A tyrosine sits on an exposed strand of the target, flanked on the same face by two arginines, and a nanobody that docks there meets both greasy surface and positive charge. The target is UPF0235 protein A2359_04885, from bacteria.

Target sequence: MRIYVRVTPRAGKNEVLKISEGEYKVKVTAPPERGRANEKVIELLACHFEVPKSLVKIIAGKTARVKIIDVG

Starting nanobody: QVQLVESGGGLVQAGGSLRLSCAASGRLYLIELMGWFRQAPGKEREFVAVVDTRSGEPDYAHSVKGRFTISRDNAKNTVYLQMNSLKPEDTAVYYCAVILDSEDNNVSVYWGQGTQVTVSS

The two are predicted to dock like this:
């Protein structure tokens, strides 16, 4: 399954919001540096979709505000 | 709003090459990622390649890495997909795509109309 995610780092809370089918907004409290925000995004999405973290992969946009992510 | 115009598809023999292009117009400042997806008959639309419009960093699907090259003309907000060493498995409709960071901080995906690529053996 492929999803498109807009990420806000240094947010006030961790949150996963579905915008529409396949389109998500993710807020993380983690900072963006050293891949910390991306690690938390993977963790939150794994929990949201009830899959292991190893099945959540950022396939594009690792340094962008929007990401293409494969789940499963 | 963003409008996409694709070109460059066609029929080619295995081992051949094609170059696709996609020009974007409209609210270009919203575009974060731009690139290509494809859909073969009876299959799901799959990721092929994108480029980050700020950094220029490309990402490729494993199946096309080393054979396809995505590039971008910064001045014209146009992306190109150079497809070399084409295989019959590359036969699909190729869709230009843009992934936007909208004004409401929402993600949106806009699709082109698609261009047919057919690779004969």
């Amino acid at each position: 399954m492929r999803i498109y995610v807009r990420v806000t780092p240094r947010a006030g809370k961790n949150e996963v919001l579905k915008i529409s089918e396949g389109e998500y907004k993710v807020k993380v409290t983690a900072p963006p540096e050293r891949g910390r925000a991306n690690e938390k995004v993977i963790e939150l999405l794994a929990c949201h979709f009830e899959v292991p973290k190893s099945l959540v992969k950022i396939i594009a946009g690792k340094t962008a505000r929007v990401k293409i992510i494969d789940v499963g | 709003q963003v409008q996409l115009v694709e070109s460059g598809g066609g029929l080619v023999q295995a081992g051949g090459s094609l170059r696709l292009s996609c020009a974007a117009s409209g609210r270009l400042y919203l575009i974060e990622l731009m690139g290509w997806f494809r859909q073969a008959p009876g299959k799901e639309r799959e990721f092929v390649a994108v480029v980050d419009t700020r950094s220029g960093e490309p990402d490729y699907a494993h199946s096309v890495k080393g054979r396809f090259t995505i590039s971008r003309d910064n001045a014209k907000n146009t992306v190109y997909l150079q497809m070399n060493s084409l295989k019959p498995e590359d036969t699909a409709v190729y869709y230009c795509a843009v992934i936007l960071d909208s004004e409401d901080n929402n993600v949106s995906v806009y699709w082109g109309q698609g261009t047919q690529v057919t690779v004969s053996s």

Numbering runs sequentially along each chain, not by an antibody scheme. Every structure and every effect on binding here is a model's prediction, plausible perhaps, but unmeasured.

The tyrosine is target Y4, and the arginines are R2 and R6. Neighbouring strands supply V66, I68, I19, E23 and K25, while a loop presents G61, T63, A64 and R65. The binder covers this site with all three CDRs and the framework residues F37, R45 and F47. Each mutant is built on, and compared with, the best design so far, called the parent.

We begin with N105Q in CDR3. Binder N105 rests against target R6 and hydrogen-bonds to it. Note on N105Q: predicted binding goes up, and this mutant becomes the parent. Q105 still lies against R6 but gives up the hydrogen bond, while binder D52 gains one to target T63. The longer amide may let the binder settle a little differently, though the local contacts do not explain the gain.

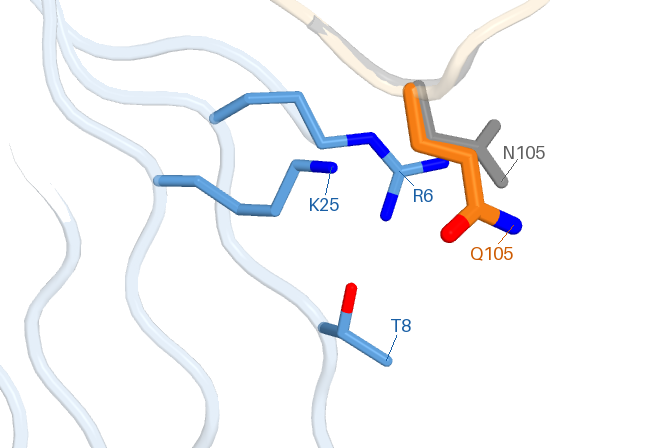
N105Q near target R6, T8 and K25, with the old side chain in gray, the new one in orange and target residues in blue. Only one of the repeated predictions is pictured each time, with dashes for its possible hydrogen bonds; some don't hold up in repeat predictions, and the text doesn't count them.

Binder L100, also in CDR3, only grazes target V66, and L100W puts a large ring there. Adding L100W should make binding weaker in the model, so the parent stands. The tryptophan gets no better hold on V66. Binder E32 gains a salt bridge to target R65, but hydrogen bonds are lost from binder D52 to target T63 and from binder D104 to target K25. The bulk seems to disturb the loops without adding useful surface.

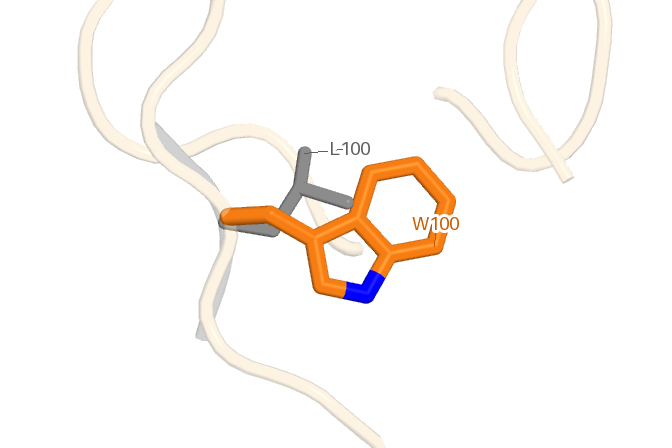
L100W, with no target residue near enough to draw.

Next door, I99L changes the shape of a binder side chain that lies on target Y4 and V66. Probably, I99L leaves the binder holding the target more tightly, as modelled, and we carry it forward. L99 keeps those partners and also reaches target I68, while binder E32 settles against target R65 and hydrogen-bonds to its backbone. Leucine branches one carbon farther out than isoleucine, which plausibly suits the contour of this hydrophobic patch.

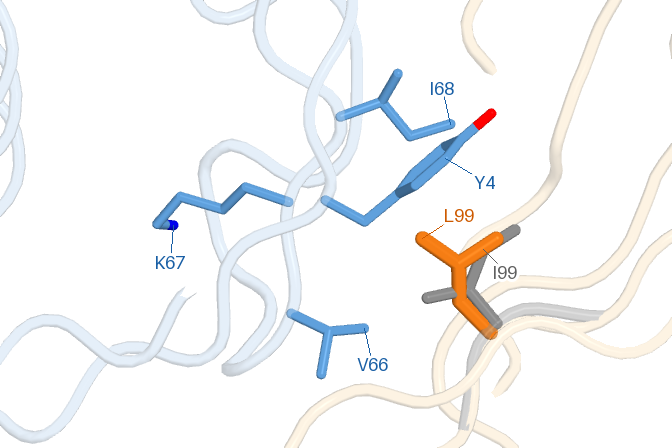
I99L beside target Y4, V66, K67 and I68.

In CDR1, binder L33 nestles against target G61, V66 and I68. L33F makes it aromatic. Predicted binding drops sharply, and the parent stays. The model finds no reliable docking arrangement, so there are no new contacts to read. A rigid ring may be too large for the space that leucine fills.

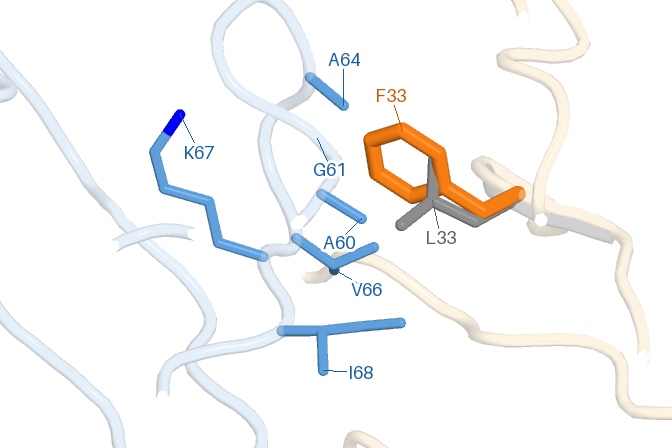
L33F, overlaid on the parent's pose, among target A60, G61, A64, V66 and I68.

Now take D52F, L99V and V107L together. Binder D52 brushes target T63 and A64, L99 covers target Y4, V66 and I68, and V107 sits among target Y4, V5, R6, E23 and V66. These swaps should make binding much weaker, by the prediction, and none is kept. No dependable pose emerges. Shortening 99 could leave a gap and lengthening 107 could crowd the strand, but we cannot separate these from the new ring at 52.

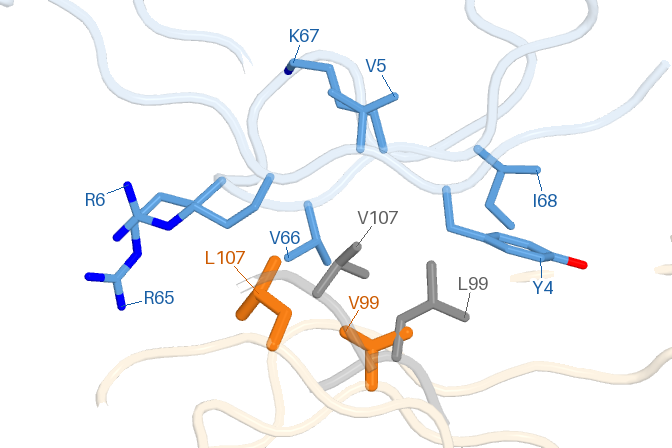
V107L and L99V, overlaid on the parent's pose, near target Y4, V5, R6, V66 and I68.

Binder D101 in CDR3 lies against target R6 and forms salt bridges with both R6 and R65. D101N keeps the shape and removes the charge. The mutant is expected to bind far less tightly, and it is set aside. N101 hydrogen-bonds to R6 and touches target V66, but the salt bridges are gone, and binder F37 loses contact with target Y4. Between two arginines, a neutral amide is apparently a poor substitute for a carboxylate.

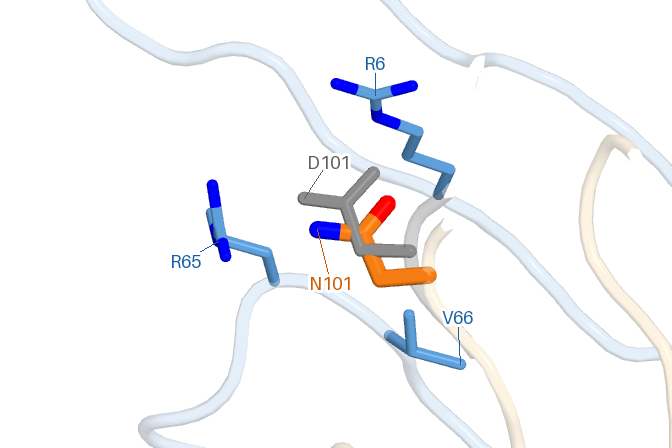
D101N with target R6, R65 and V66.

L99Y places an aromatic ring where the binder's leucine meets target Y4, V66 and I68. Note on L99Y: computed binding goes far down, and leucine stays. The model cannot place this mutant with confidence. Since isoleucine and leucine both fit, the likely trouble is a bigger, flatter side chain bringing a hydroxyl into a nonpolar space.

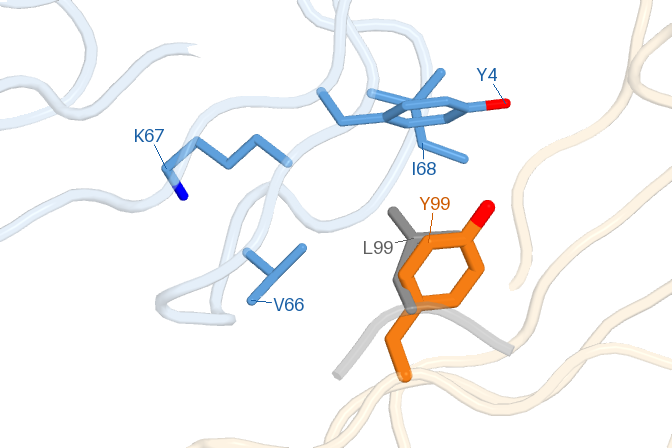
L99Y near target Y4, V66, K67 and I68.

Consider V50L, D104N and S108Y. Binder V50 in CDR2 touches target I68, D104 makes a backbone hydrogen bond with target K25, and S108 skims target E23. Adding all three is predicted to weaken binding greatly, so the parent holds. L50 meets target A60 instead of I68, N104 hardly reaches K25, and Y108 finds no lasting partner. Binder L33 and D52 engage target A64, and L33 loses target V66 and I68. This looks like a slide off the hydrophobic patch, though no one swap can be blamed.

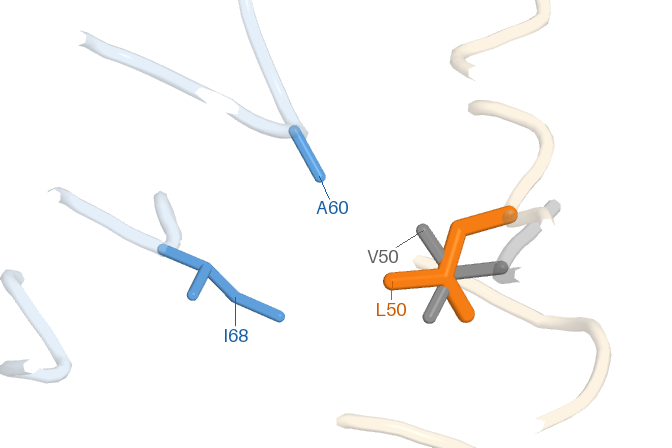
V50L with target A60 and I68.

D52N neutralizes a CDR2 residue of the binder that makes only glancing contact with target T63 and A64. The mutant probably binds about as tightly as its parent in the model, and it is not adopted. N52 hydrogen-bonds to T63, while binder E32 loses its hold on target R65, so gain and loss may cancel. Compare D101N: the same chemical swap seems to matter little where the aspartate has no salt bridge to lose.

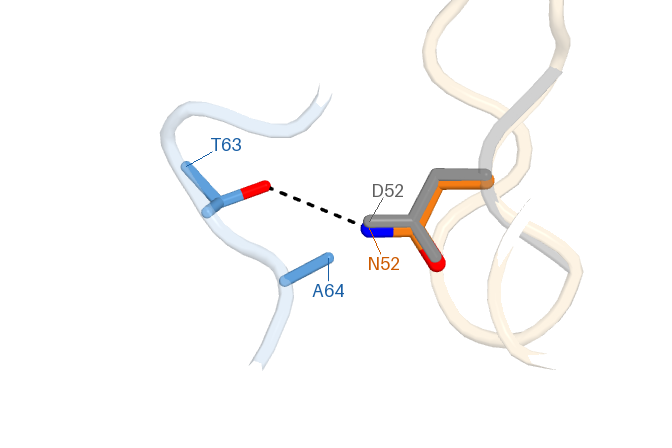
D52N beside target T63 and A64.

L33S puts a small polar side chain where the binder's leucine contacts target G61, V66 and I68. Predicted binding falls steeply, and the swap is dropped. No trustworthy complex forms. Serine presumably leaves that greasy surface uncovered. Taken with L33F, this suggests a space that must be filled but not overfilled.

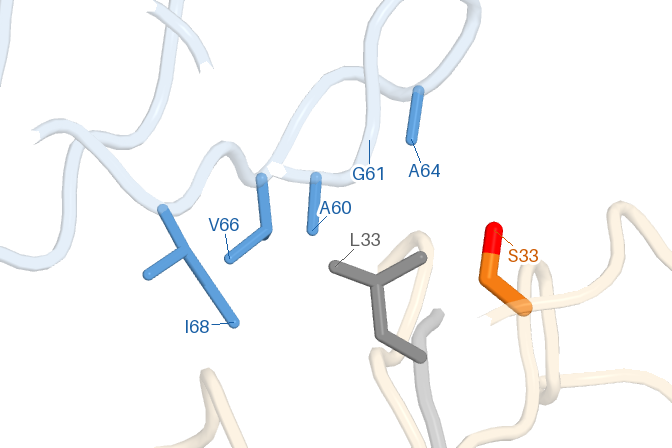
L33S near target A60, G61, A64, V66 and I68.

L100V and S108K alter two CDR3 residues at the margin, where binder L100 grazes target V66 and S108 grazes target E23. Adding the pair should give tighter predicted binding, and this mutant is the new parent. Both contacts remain faint, and binder E32 stops resting on target R65, so the contacts offer no explanation. Valine might favor an extended backbone, and lysine might feel the charge of E23 from a distance, but neither swap is tested alone.

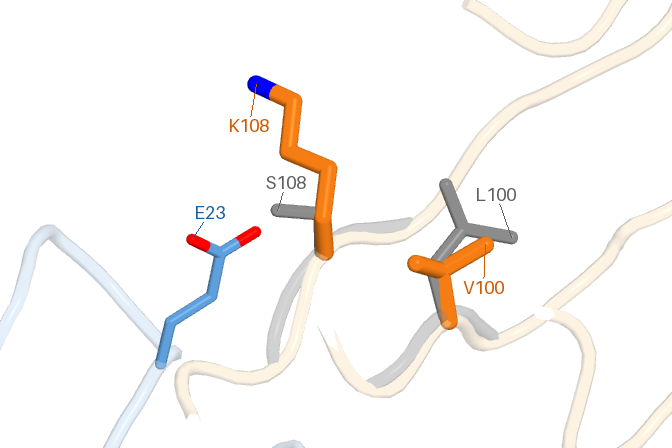
L100V and S108K, with target E23.

Take D59V with V107M. Binder D59 in CDR2 lies on target A60 and hydrogen-bonds to the backbone of G61, while V107 fits against target Y4, V5, R6, E23 and V66. The modelled binder holds the target far less tightly, and both swaps are discarded. Its pose is too uncertain to interpret. Valine cannot make the aspartate's hydrogen bond, and methionine may be too long for the recess at 107. Either could be responsible.

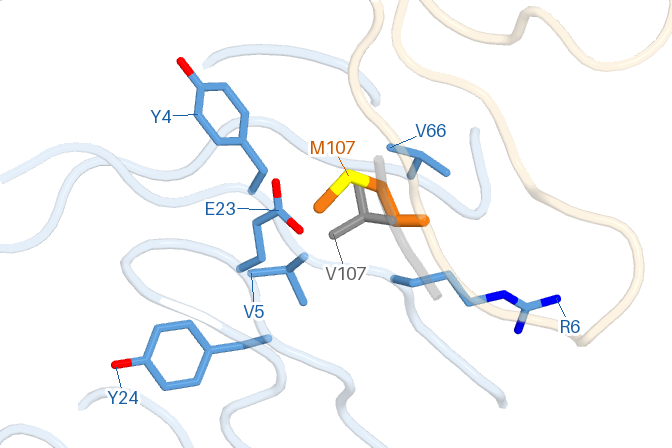
V107M, overlaid on the parent's pose, among target Y4, V5, R6, E23, Y24 and V66.

Binder N106 in CDR3 touches target I19 and hydrogen-bonds to target K25. Note on N106R: predicted binding goes down a long way, and the parent is unchanged. R106 keeps I19 and forms a salt bridge with target E23, and binder V107 trades its packing on E23 for a backbone hydrogen bond. However, neither 106 nor binder Q105 now bonds to K25, and binder L33 loses target V66. The arginine seems to pull the loop out of place, at a cost the salt bridge does not repay.

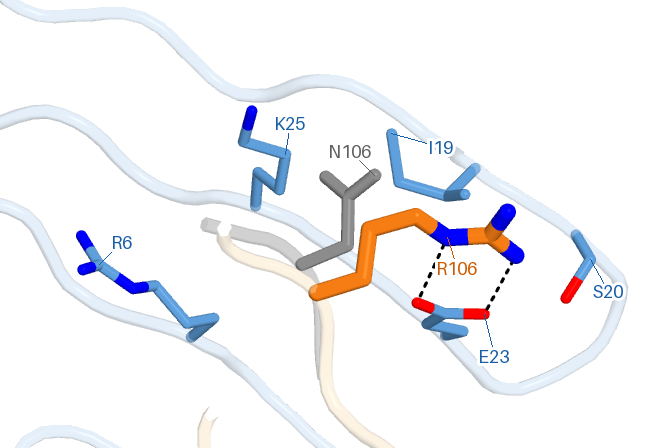
N106R near target R6, I19, S20, E23 and K25.

E32Y, Q105D and K108R arrive together. Binder E32 touches target V66 and bonds to the backbone of R65, Q105 rests on target R6 and makes a backbone hydrogen bond with K25, and K108 is just within reach of target E23. Adding this set is expected to make binding much weaker, so it is left behind. The new contacts look attractive: Y32 lies on R65 and V66 and hydrogen-bonds to R65, D105 pairs with R6, and R108 pairs with E23. Yet the bond from 105 to K25 disappears, and binder L99 loses V66. Exposed salt bridges may be worth less than these, though the swaps cannot be judged individually.

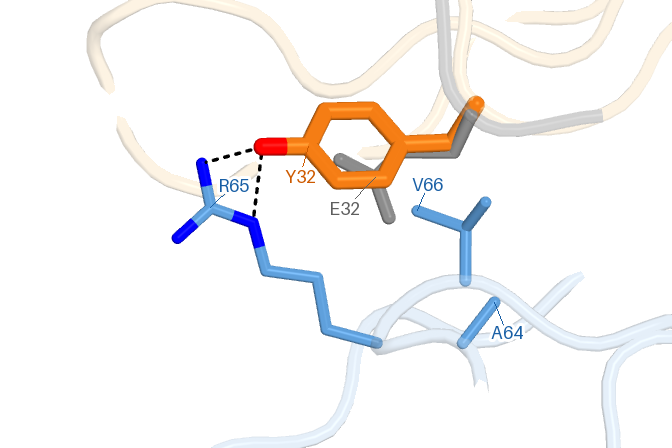
E32Y with target A64, R65 and V66.

P58K changes a CDR2 proline of the binder that has no regular contact with the target. Probably, P58K leaves predicted binding about where it was, and the parent is retained. K58 finds no partner either, as would be expected of a side chain facing solvent.

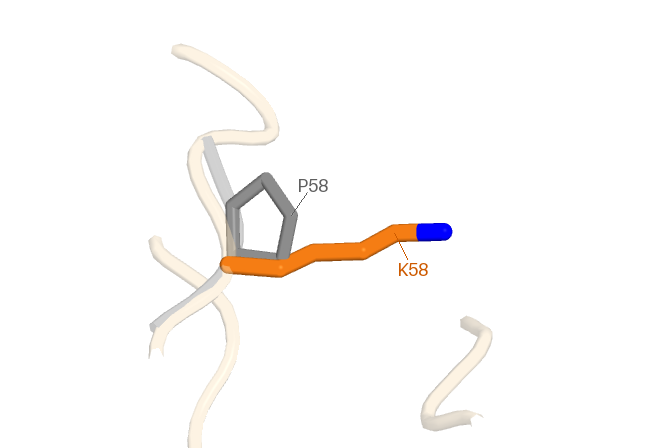
P58K, with no target residue within drawing distance.

L33Y offers a ring and a hydroxyl to target G61, V66 and I68, the surface under the binder's leucine. Computed binding goes down heavily, and L33 remains. The model settles on no credible pose. Tyrosine likely shares the size problem of phenylalanine, with a polar group to bury as well.

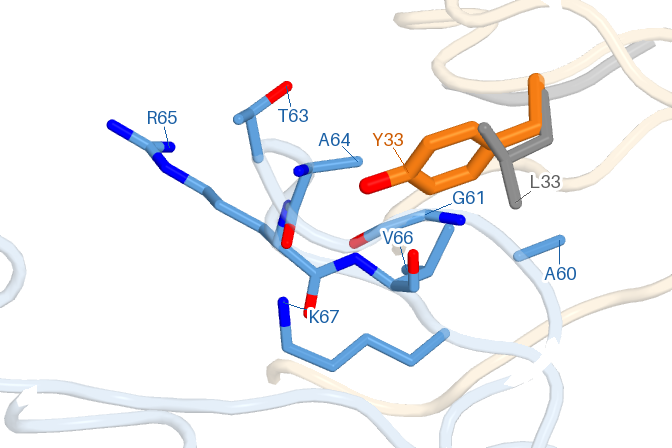
L33Y, overlaid on the parent's pose, near target A60, G61, A64, R65 and V66.

In the current parent, binder D52 hydrogen-bonds to target T63, and D52E lengthens it by one carbon. Adding D52E should make predicted binding little different, so we keep aspartate. E52 lies along target G61, T63 and A64, hydrogen-bonding to T63 and to the backbone of K62 and T63, while binder E32 loses its bond to the target R65 backbone. Polar contacts on this loop may do little more than replace bonds to water.

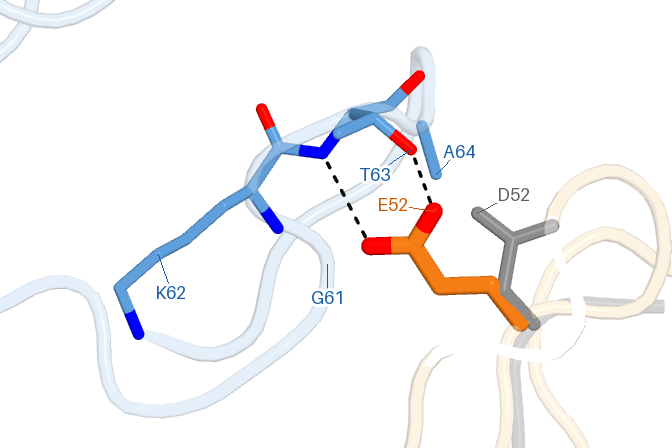
D52E beside target G61, K62, T63 and A64.

Y29D and M34W in CDR1 come with S102T in CDR3. None of these binder positions has a persistent contact with the target. The mutant is predicted to bind more tightly, and it becomes the parent. The new side chains make no steady contact either, so the interface does not explain the gain. They neighbour binder L33 and D101 and might help shape those loops, but the credit belongs to the set.

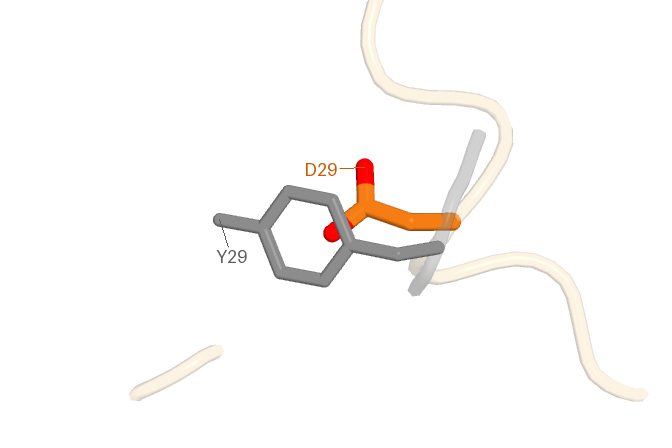
Y29D, with no target residue close enough to show.

This last mutant is the best design overall, with a confidently modelled interface and far better predicted binding than the start. It carries Y29D, M34W, I99L, L100V, S102T, N105Q and S108K.

Final nanobody: QVQLVESGGGLVQAGGSLRLSCAASGRLDLIELWGWFRQAPGKEREFVAVVDTRSGEPDYAHSVKGRFTISRDNAKNTVYLQMNSLKPEDTAVYYCAVLVDTEDQNVKVYWGQGTQVTVSS

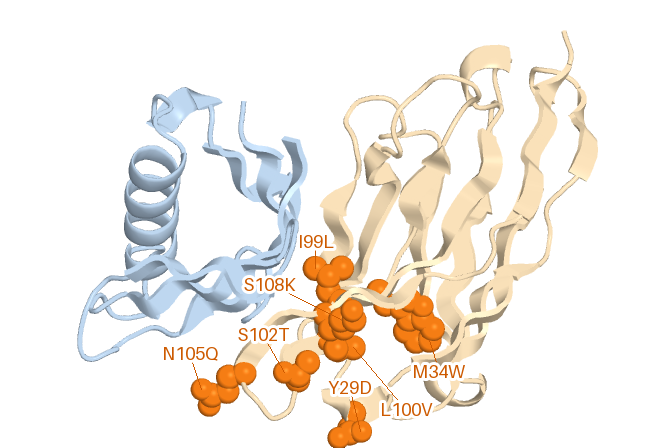
The final complex, with the target in pale blue, the binder in pale orange and the side chains that differ from the start as orange spheres.

What does this target want? Above all, the predictions favor closely fitted aliphatic side chains over target Y4, V66 and I68. That means leucine at binder 33 and 99, with framework F37 and F47 extending the hydrophobic cover toward target I59 and A60. Valine at binder 107 looks worth keeping too, although its replacements appear only alongside other swaps.

Around this core, the predictions favor a carboxylate at binder 101, between target R6 and R65, and amides at binder 105 and 106, where the loop meets target R6, I19 and K25. Binder 52 accepts aspartate, asparagine or glutamate, and 58 tolerates lysine. They disfavor aromatic rings at binder 33, 99 and 100, serine at 33, loss of the charge at 101, and arginine at 106. In these models, extra salt bridges at the rim do not rescue a design whose hydrophobic core has slipped.